Researcher: The target is a PD-(D/E)XK endonuclease-like domain-containing protein: MAMPKDNPPAGGGKIVLSPSALNLFLECPKCFWLGKNRGIHRPAGAFPSLPGGMDSVLKKYFDKFRAQGALPPEIEGQVEGKLLDDQKFLREWRINRKGIRWYDEEQEAELMGALDDCLVVDGEQSRTTYYIPVDYKTRGWAAKEDSHSYYVNQLNCYTFLLEKNGFQTKNFAYLLFYSPREVNSDLGTKFPSGNLVPVLFNVEPRRVETDPAEAYKVFKAAVKTLRGSQPATHSTCQFCSWGNDFLTFE

The starting design is a 65-residue minibinder: MSEEDKKLLEYVKKKLEELDAKGEMTDEEFKELLKKVKANNSLEVREEALKYFYKSPAFYLFAMR

In silico complex, binder last:
């Protein structure tokens, strides 16, 4: 779940964009422009997801296995590499206000994103360590899956940011989808010590090919849009259509 | 921004917060707030009020269906 990010004051600060801001740009340039330039922030997406508390739980769970030099059993054999064990990098990468950053001197704008986790692979014929972004995705029981393009842009950005910070990648990443499933009443298990209910989660690792050049293309387009005039109303965006009506004088 | 504009914006902000807290805002109450803002011919006022409407859960109920 993407968290809202404090941006510089509208009307003149340094442009700082995140993968989620770029996803909004791809979805609706006008909503993106209004948020950044006028402080008119569209509410987060239309479909519910599990609360962000799951990210914290999953990070602790993965850190337990990281400390053992192992992968969580539910993904073993399904992903390449091992968990990155350099806590200095990972701690910074996970902080929403820090993350992985890159300032573009040509565009005079910064791309930054917080990364959930990372795997590493050593090259078979080289001394190169390759870094593979890992993103946890929790899905609501009733929710439809997010579109492929939403995930791909986010992962393209992480690959791009890693490379710009001197880390080699393999141009792919993993999404780890966690979705709750109905608890089988035949399990019969009760926790003796209180108000706890066990919920099983399906875990689906998904390998996604990434294109860091596409991330930069989108980043440049978003920066250009912010510096231009307010974009036209997007015909498929109900927020944009309603907002334009509201802002139009009779 | 005139004093009348500031009073309108403060009224809209407080009313939305009050009604959202109760969870009992009606379609008529929402439309009345909308009408008060749309009677104003200042783009600045409408843009500021839009921030309040976008934050309100009632927006989803009455504007987005």
């Amino acid at each position: 779940m993407a968290m809202p990010k404090d941006n510089p004051p509208a009307g003149g600060g340094k442009i700082v964009l995140s993968p989620s801001a770029l996803n909004l740009f791809l979805e609706c340039p006008k909503c993106f422009w209004l948020g950044k330039n006028r402080g008119i922030h569209r509410p987060a997406g239309a479909f519910p997801s599990l609360p962000g508390g799951m990210d914290s739980v999953l990070k602790k769970y993965f850190d337990k296995f990281r400390a053992q030099g192992a992968l969580p059993p539910e993904i073993e054999g399904q992903v390449e590499g091992k968990l990155l064990d350099d806590q200095k990098f990972l701690r910074e990468w996970r902080i929403n206000r820090k993350g992985i950053r890159w300032y573009d001197e040509e565009q005079e704008a910064e791309l930054m994103g917080a990364l959930d986790d990372c795997l590493v692979v050593d090259g078979e014929q080289s001394r190169t360590t390759y870094y593979i972004p890992v993103d946890y995705k929790t899905r609501g029981w009733a929710a439809k899956e997010d579109s492929h393009s939403y995930y791909v842009n986010q992962l393209n950005c992480y690959t791009f940011l890693l490379e710009k910070n001197g880390f080699q990648t393999k141009n792919f990443a993993y999404l780890l989808f966690y979705s709750p499933r109905e608890v089988n009443s035949d399990l019969g298990t009760k926790f003796p010590s209180g108000n706890l209910v066990p919920v099983l989660f399906n875990v689906e690792p998904r390998r996604v090919e990434t294109d860091p050049a596409e991330a930069y293309k989108v980043f440049k387009a978003a920066v250009k849009t912010l510096r231009g005039s307010q974009p036209a109303t997007h015909s498929t965006c109900q927020f944009c259509s309603w907002g334009n009506d509201f802002l139009t004088f009779e | 921004m005139s004093e009348e504009d500031k009073k309108l914006l403060e009224y809209v902000k407080k009313k939305l917060e009050e009604l959202d807290a109760k969870g009992e805002m009606t379609d008529e109450e929402f439309k009345e707030l909308l009408k008060k803002v749309k009677a104003n011919n200042s783009l600045e006022v409408r843009e500021e009020a839009l921030k309040y409407f976008y934050k309100s859960p009632a927006f989803y109920l009455f504007a987005m269906r």

Where do they meet?

Modeller: The binder's second, third and fourth helices face two stretches of the target, Arg38 to Phe47 and Gln238 to Glu250, each part helix and part loop. Every structure and outcome here is predicted, and none rests on measurement.

Researcher: Describe the change in predicted affinity from p.Val37Met/p.Asn41Met in the binder.

Modeller: Predicted affinity falls steeply from the start. Val37, in helix 2, only grazes target Phe246, while Asn41, in the following loop, rests against target Phe249. The mutant has no reliable bound structure, so contacts cannot show which methionine is responsible.

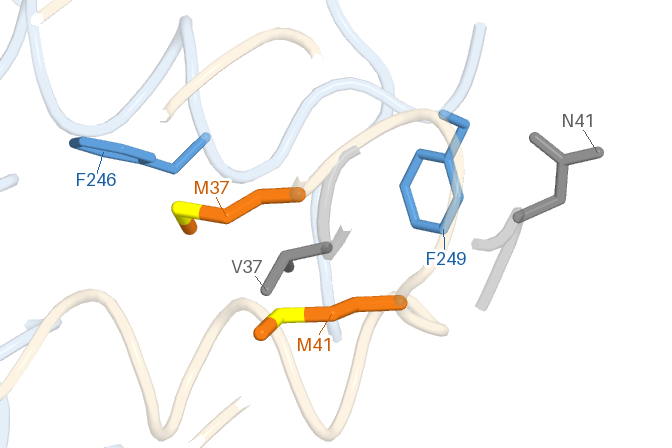
Binder p.Val37Met/p.Asn41Met, with old side chains gray, new ones orange, and target Phe246 and Phe249 blue. Throughout, dashed lines are the polar contacts of just the one model drawn; only those that persist from model to model count as bonds in the text.

Researcher: Does p.Ala63Met reduce binding to the target?

Modeller: No, it increases predicted binding, making this the best design so far. Ala63, in helix 4, touches target Trp242. Methionine keeps that contact and reaches target Phe239, while binder Tyr60 picks up target Gly45. The longer, flexible side chain probably fills space beside the aromatic rings.

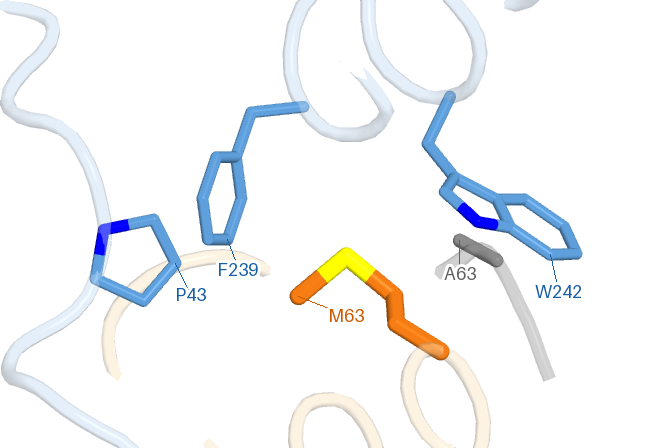
Binder p.Ala63Met near target Pro43, Phe239 and Trp242, with the old binder laid onto the new pose.

Researcher: How should p.Glu47Trp/p.Arg65Thr rank against the best design so far?

Modeller: Far below it in predicted binding. Glu47, in helix 3, forms a salt bridge with target Arg38 and lies against target Ile40, whereas the terminal Arg65 just brushes target Trp242. The mutant cannot be placed with confidence. Losing the charge pair is a plausible cause, but this mutant does not separate the mutations.

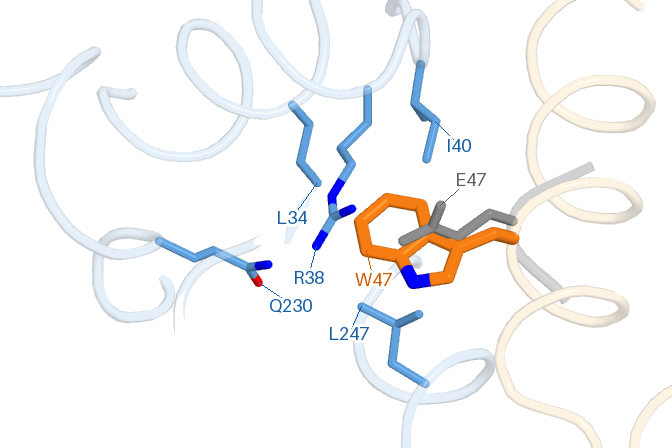
Binder p.Glu47Trp with target Arg38, Ile40 and Leu247.

Researcher: If you tried p.Leu34Lys, what outcome would you anticipate?

Modeller: Essentially no change in predicted binding, so leucine stays. Leu34, in helix 2, sits against target Asp245 and Phe246. Lysine still meets the ring and forms a salt bridge with Asp245, as does binder Lys38. Binder Val37 and Leu43 also gain packing. The cost of taking charged groups out of water may offset these gains.

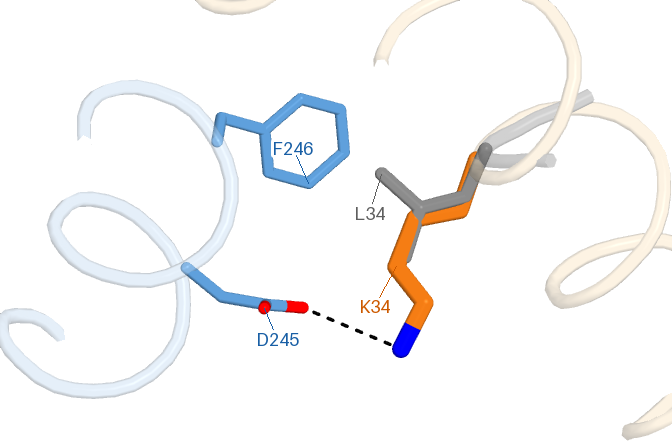
Binder p.Leu34Lys with target Asp245 and Phe246.

Researcher: What happens to binding if we go with p.Tyr54Phe/p.Met64Ala?

Modeller: It is predicted to get much weaker. Tyr54, in helix 3, contacts target Ile40, Arg42 and Pro43 and hydrogen-bonds to the backbone of target Phe239. Phenylalanine, lacking the hydroxyl, loses that bond and the Arg42 contact. In helix 4, alanine gives up Met64's packing against target Gln238 and Phe239. Either loss could matter, and binder Met63's new contact with target Pro43 does not compensate.

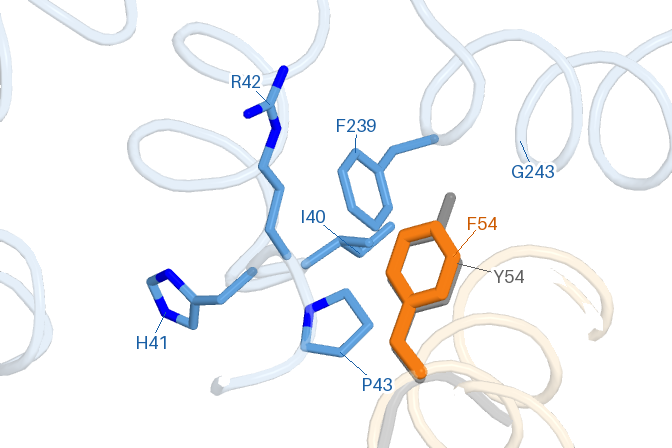
Binder p.Tyr54Phe with target Ile40, Arg42, Pro43 and Phe239.

Researcher: Say whether p.Leu50Ala hurts or helps binding.

Modeller: It hurts predicted binding badly. Leu50, in helix 3, nestles among target Ile40, Gly243, Phe246 and Leu247, bridging both stretches of the site. No dependable pose emerges for the mutant, but alanine's small methyl group would probably leave a gap in this hydrophobic patch.

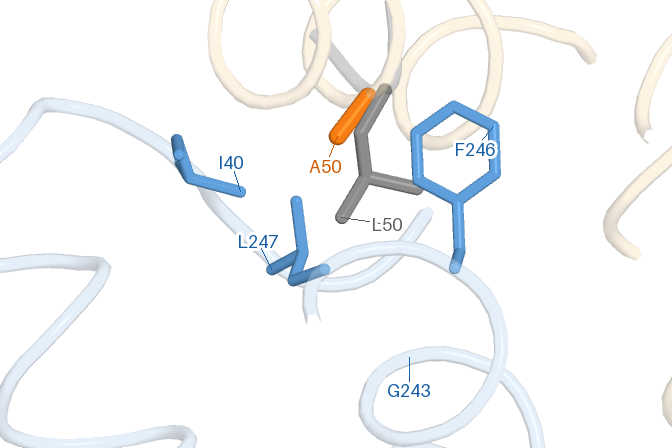
Binder p.Leu50Ala with target Ile40, Gly243, Phe246 and Leu247.

Researcher: Describe the change in predicted affinity from p.Lys38Glu.

Modeller: Predicted affinity drops sharply. Binder Lys38, in helix 2, hydrogen-bonds to the backbone of target Asp245 and forms a salt bridge with target Glu250. Glutamate does neither and hardly reaches Asp245, probably because this acidic region repels it. Binder Arg46 also loses its contacts with target Thr248 and Phe249, although binder Glu47 gains one with target Leu247.

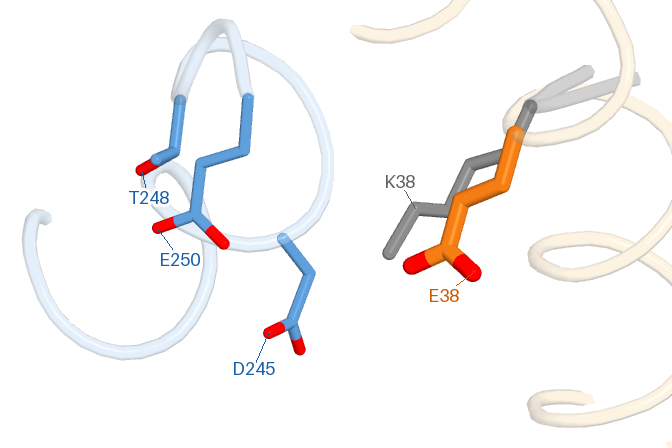
Binder p.Lys38Glu with target Asp245, Thr248 and Glu250.

Researcher: Does p.Arg46Gln reduce binding?

Modeller: Yes, it reduces predicted binding. Arg46, in helix 3, hydrogen-bonds to the target backbone at Phe246 and Thr248 and lies along target Phe246 and Phe249. Glutamine makes only glancing contacts. It is shorter and neutral, and seems unable to replace arginine's reach toward the backbone carbonyls.

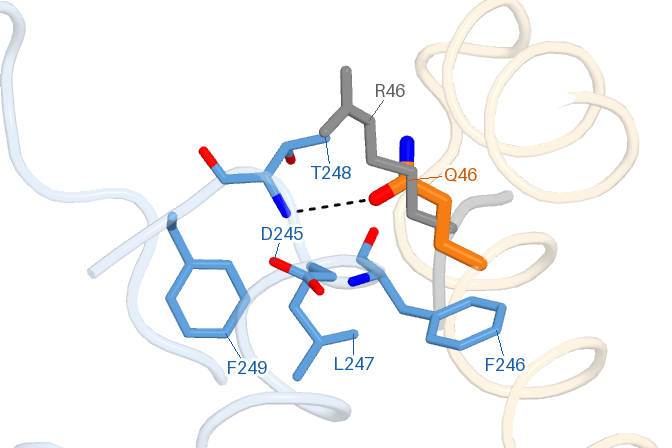
Binder p.Arg46Gln with target Phe246, Leu247, Thr248 and Phe249.

Researcher: Where should p.Lys38Phe rank against the best design so far?

Modeller: Far lower, by prediction. The ring lies against target Asp245 and Phe246 but cannot supply lysine's hydrogen bond or salt bridge. Binder Phe30 loses its packing against target Phe246, binder Arg46 loses its bond to that residue's backbone, and binder Leu43 shifts from target Phe249 to Leu247. Hydrophobic bulk appears a poor substitute for positive charge here.

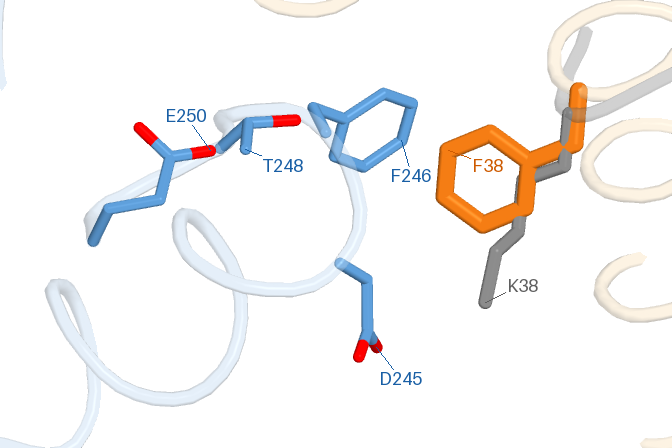
Binder p.Lys38Phe with target Asp245, Phe246 and Glu250.

Researcher: What outcome would you anticipate from p.Val37Met/p.Tyr54Phe?

Modeller: A large decline in predicted binding. Met37, like valine, only skims target Phe246. Phe54 again loses the target Arg42 contact and the bond to the target Phe239 backbone. That suggests the hydroxyl matters, but both mutations also appear in other low-ranking pairs, and neither is seen alone.

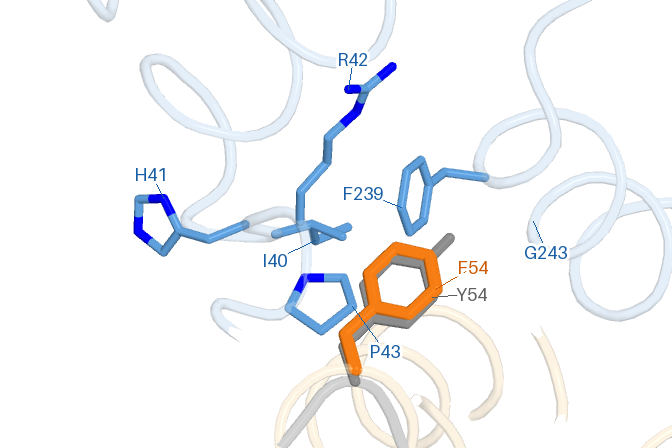
Binder p.Tyr54Phe beside target Ile40, Arg42, Pro43 and Phe239.

Researcher: What happens with p.Leu34Trp/p.Phe53Ile?

Modeller: Modelled binding gets weaker. Trp34 keeps leucine's packing partners and adds a hydrogen bond to target Asp245. Ile53, in helix 3, still touches target Phe246, as phenylalanine does. Elsewhere the binder gains contacts with target Leu247 and Thr248, while its Met64 loses target Gln238. These contacts do not readily explain the decline.

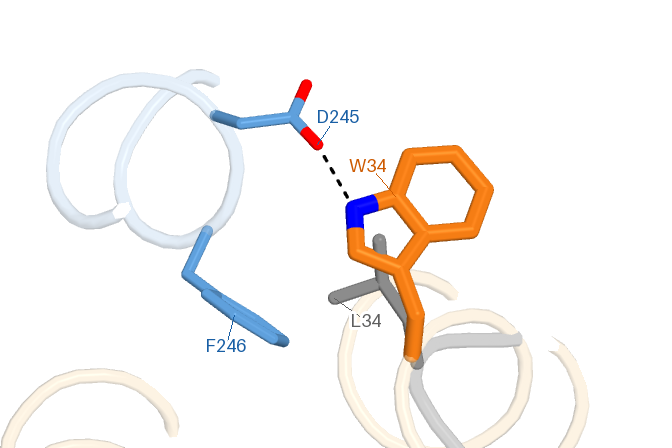
Binder p.Leu34Trp with target Asp245 and Phe246.

Researcher: Say whether p.Phe30Tyr/p.Lys38Arg hurts or helps.

Modeller: It helps predicted binding, and both mutations join Met63 in the best design so far. Phe30, in helix 2, touches target Trp242 and Phe246. Tyrosine keeps the Phe246 contact and hydrogen-bonds to target Asp245. Binder Arg38 retains lysine's bonds to target Asp245 and Glu250 and adds one to the backbone of target Thr248. Either new hydrogen bond could contribute.

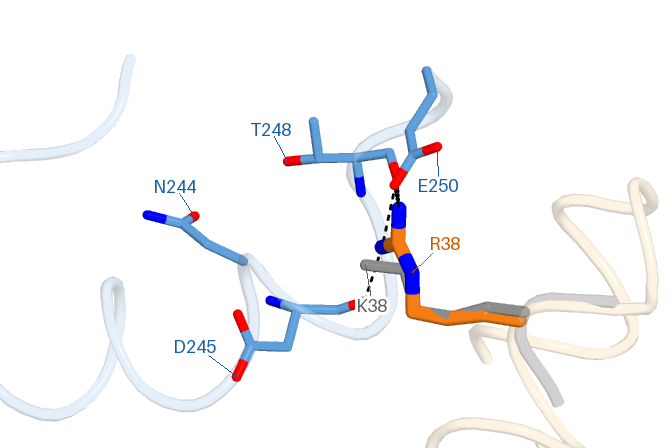
Binder p.Lys38Arg with target Asp245, Thr248 and Glu250.

Researcher: Describe the change in predicted affinity from p.Glu47Trp alone.

Modeller: Predicted affinity falls a long way, and again there is no trustworthy pose. With Arg65 unchanged, replacing Glu47 is enough to cause the drop. Tryptophan cannot form the salt bridge with target Arg38, and its bulk may also fit poorly beside target Ile40.

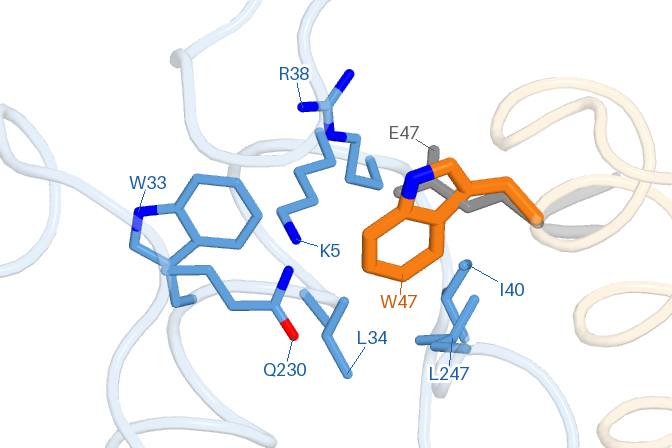
Binder p.Glu47Trp with target Trp33, Arg38, Ile40 and Leu247.

Researcher: Does p.Lys51Arg/p.Tyr60Phe reduce binding?

Modeller: No, predicted binding increases, and both mutations carry forward. Lys51, in helix 3, hydrogen-bonds to the backbone of target Arg38. Arginine's branched tip also bonds to the backbone of target Gly39. In helix 4, Phe60 keeps tyrosine's contacts with target Pro43 and Gly45 and trades target Trp242 for Ala46. The gain could come from the added bond, the less polar ring against this loop, or both.

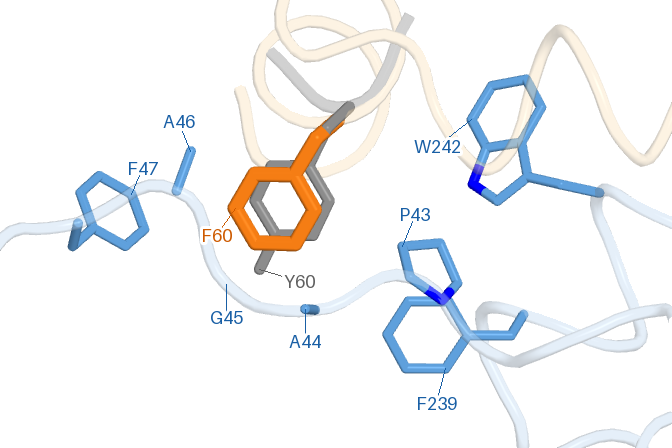
Binder p.Tyr60Phe with target Pro43, Gly45, Ala46 and Trp242.

Researcher: How should p.Leu50Ile rank against the best design so far?

Modeller: Below it in predicted binding, so leucine stays. Isoleucine holds on to target Phe246 and Leu247 but loses Ile40 and Gly243, although binder Tyr54 gains a hydrogen bond to the Gly243 backbone. Branching closer to the main chain probably keeps isoleucine from spanning the patch.

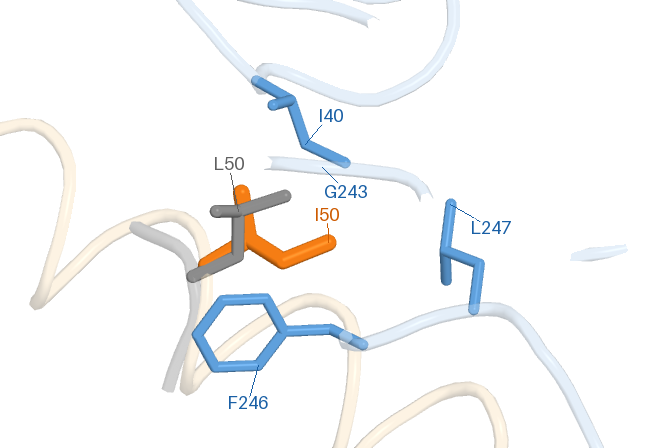
Binder p.Leu50Ile with target Ile40, Gly243, Phe246 and Leu247.

Researcher: Which design ranks highest overall?

Modeller: The one carrying p.Phe30Tyr/p.Lys38Arg/p.Lys51Arg/p.Tyr60Phe/p.Ala63Met, which has a confidently modelled interface and is predicted to bind far better than the start: MSEEDKKLLEYVKKKLEELDAKGEMTDEEYKELLKKVRANNSLEVREEALRYFYKSPAFFLFMMR

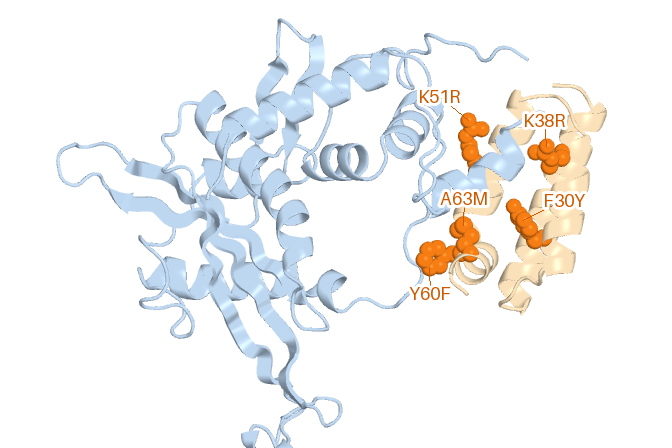
The whole complex, with the target pale blue, the binder pale orange, and side chains that differ from the start as orange spheres.

Researcher: What does this target want from a binder?

Modeller: The predictions favor a well-fitted hydrophobic centre: leucine at binder position 50, spanning target Ile40 and Phe246, and methionine at 63, against target Phe239 and Trp242. Around it they favor glutamate at 47 to pair with target Arg38, arginine at 46 to reach the target backbone, and a positive hydrogen-bond donor at 38, near target Asp245 and Glu250.

Binder Tyr30, Arg51, Phe53, Tyr54, Phe60 and Met64 also belong to the favored interface, though their support comes only from paired mutations. Position 34 accepts lysine about as well as leucine.

The predictions argue against alanine or isoleucine at 50, glutamate or phenylalanine at 38, tryptophan at 47 and glutamine at 46. Removing the hydroxyl of binder Tyr54 also looks risky.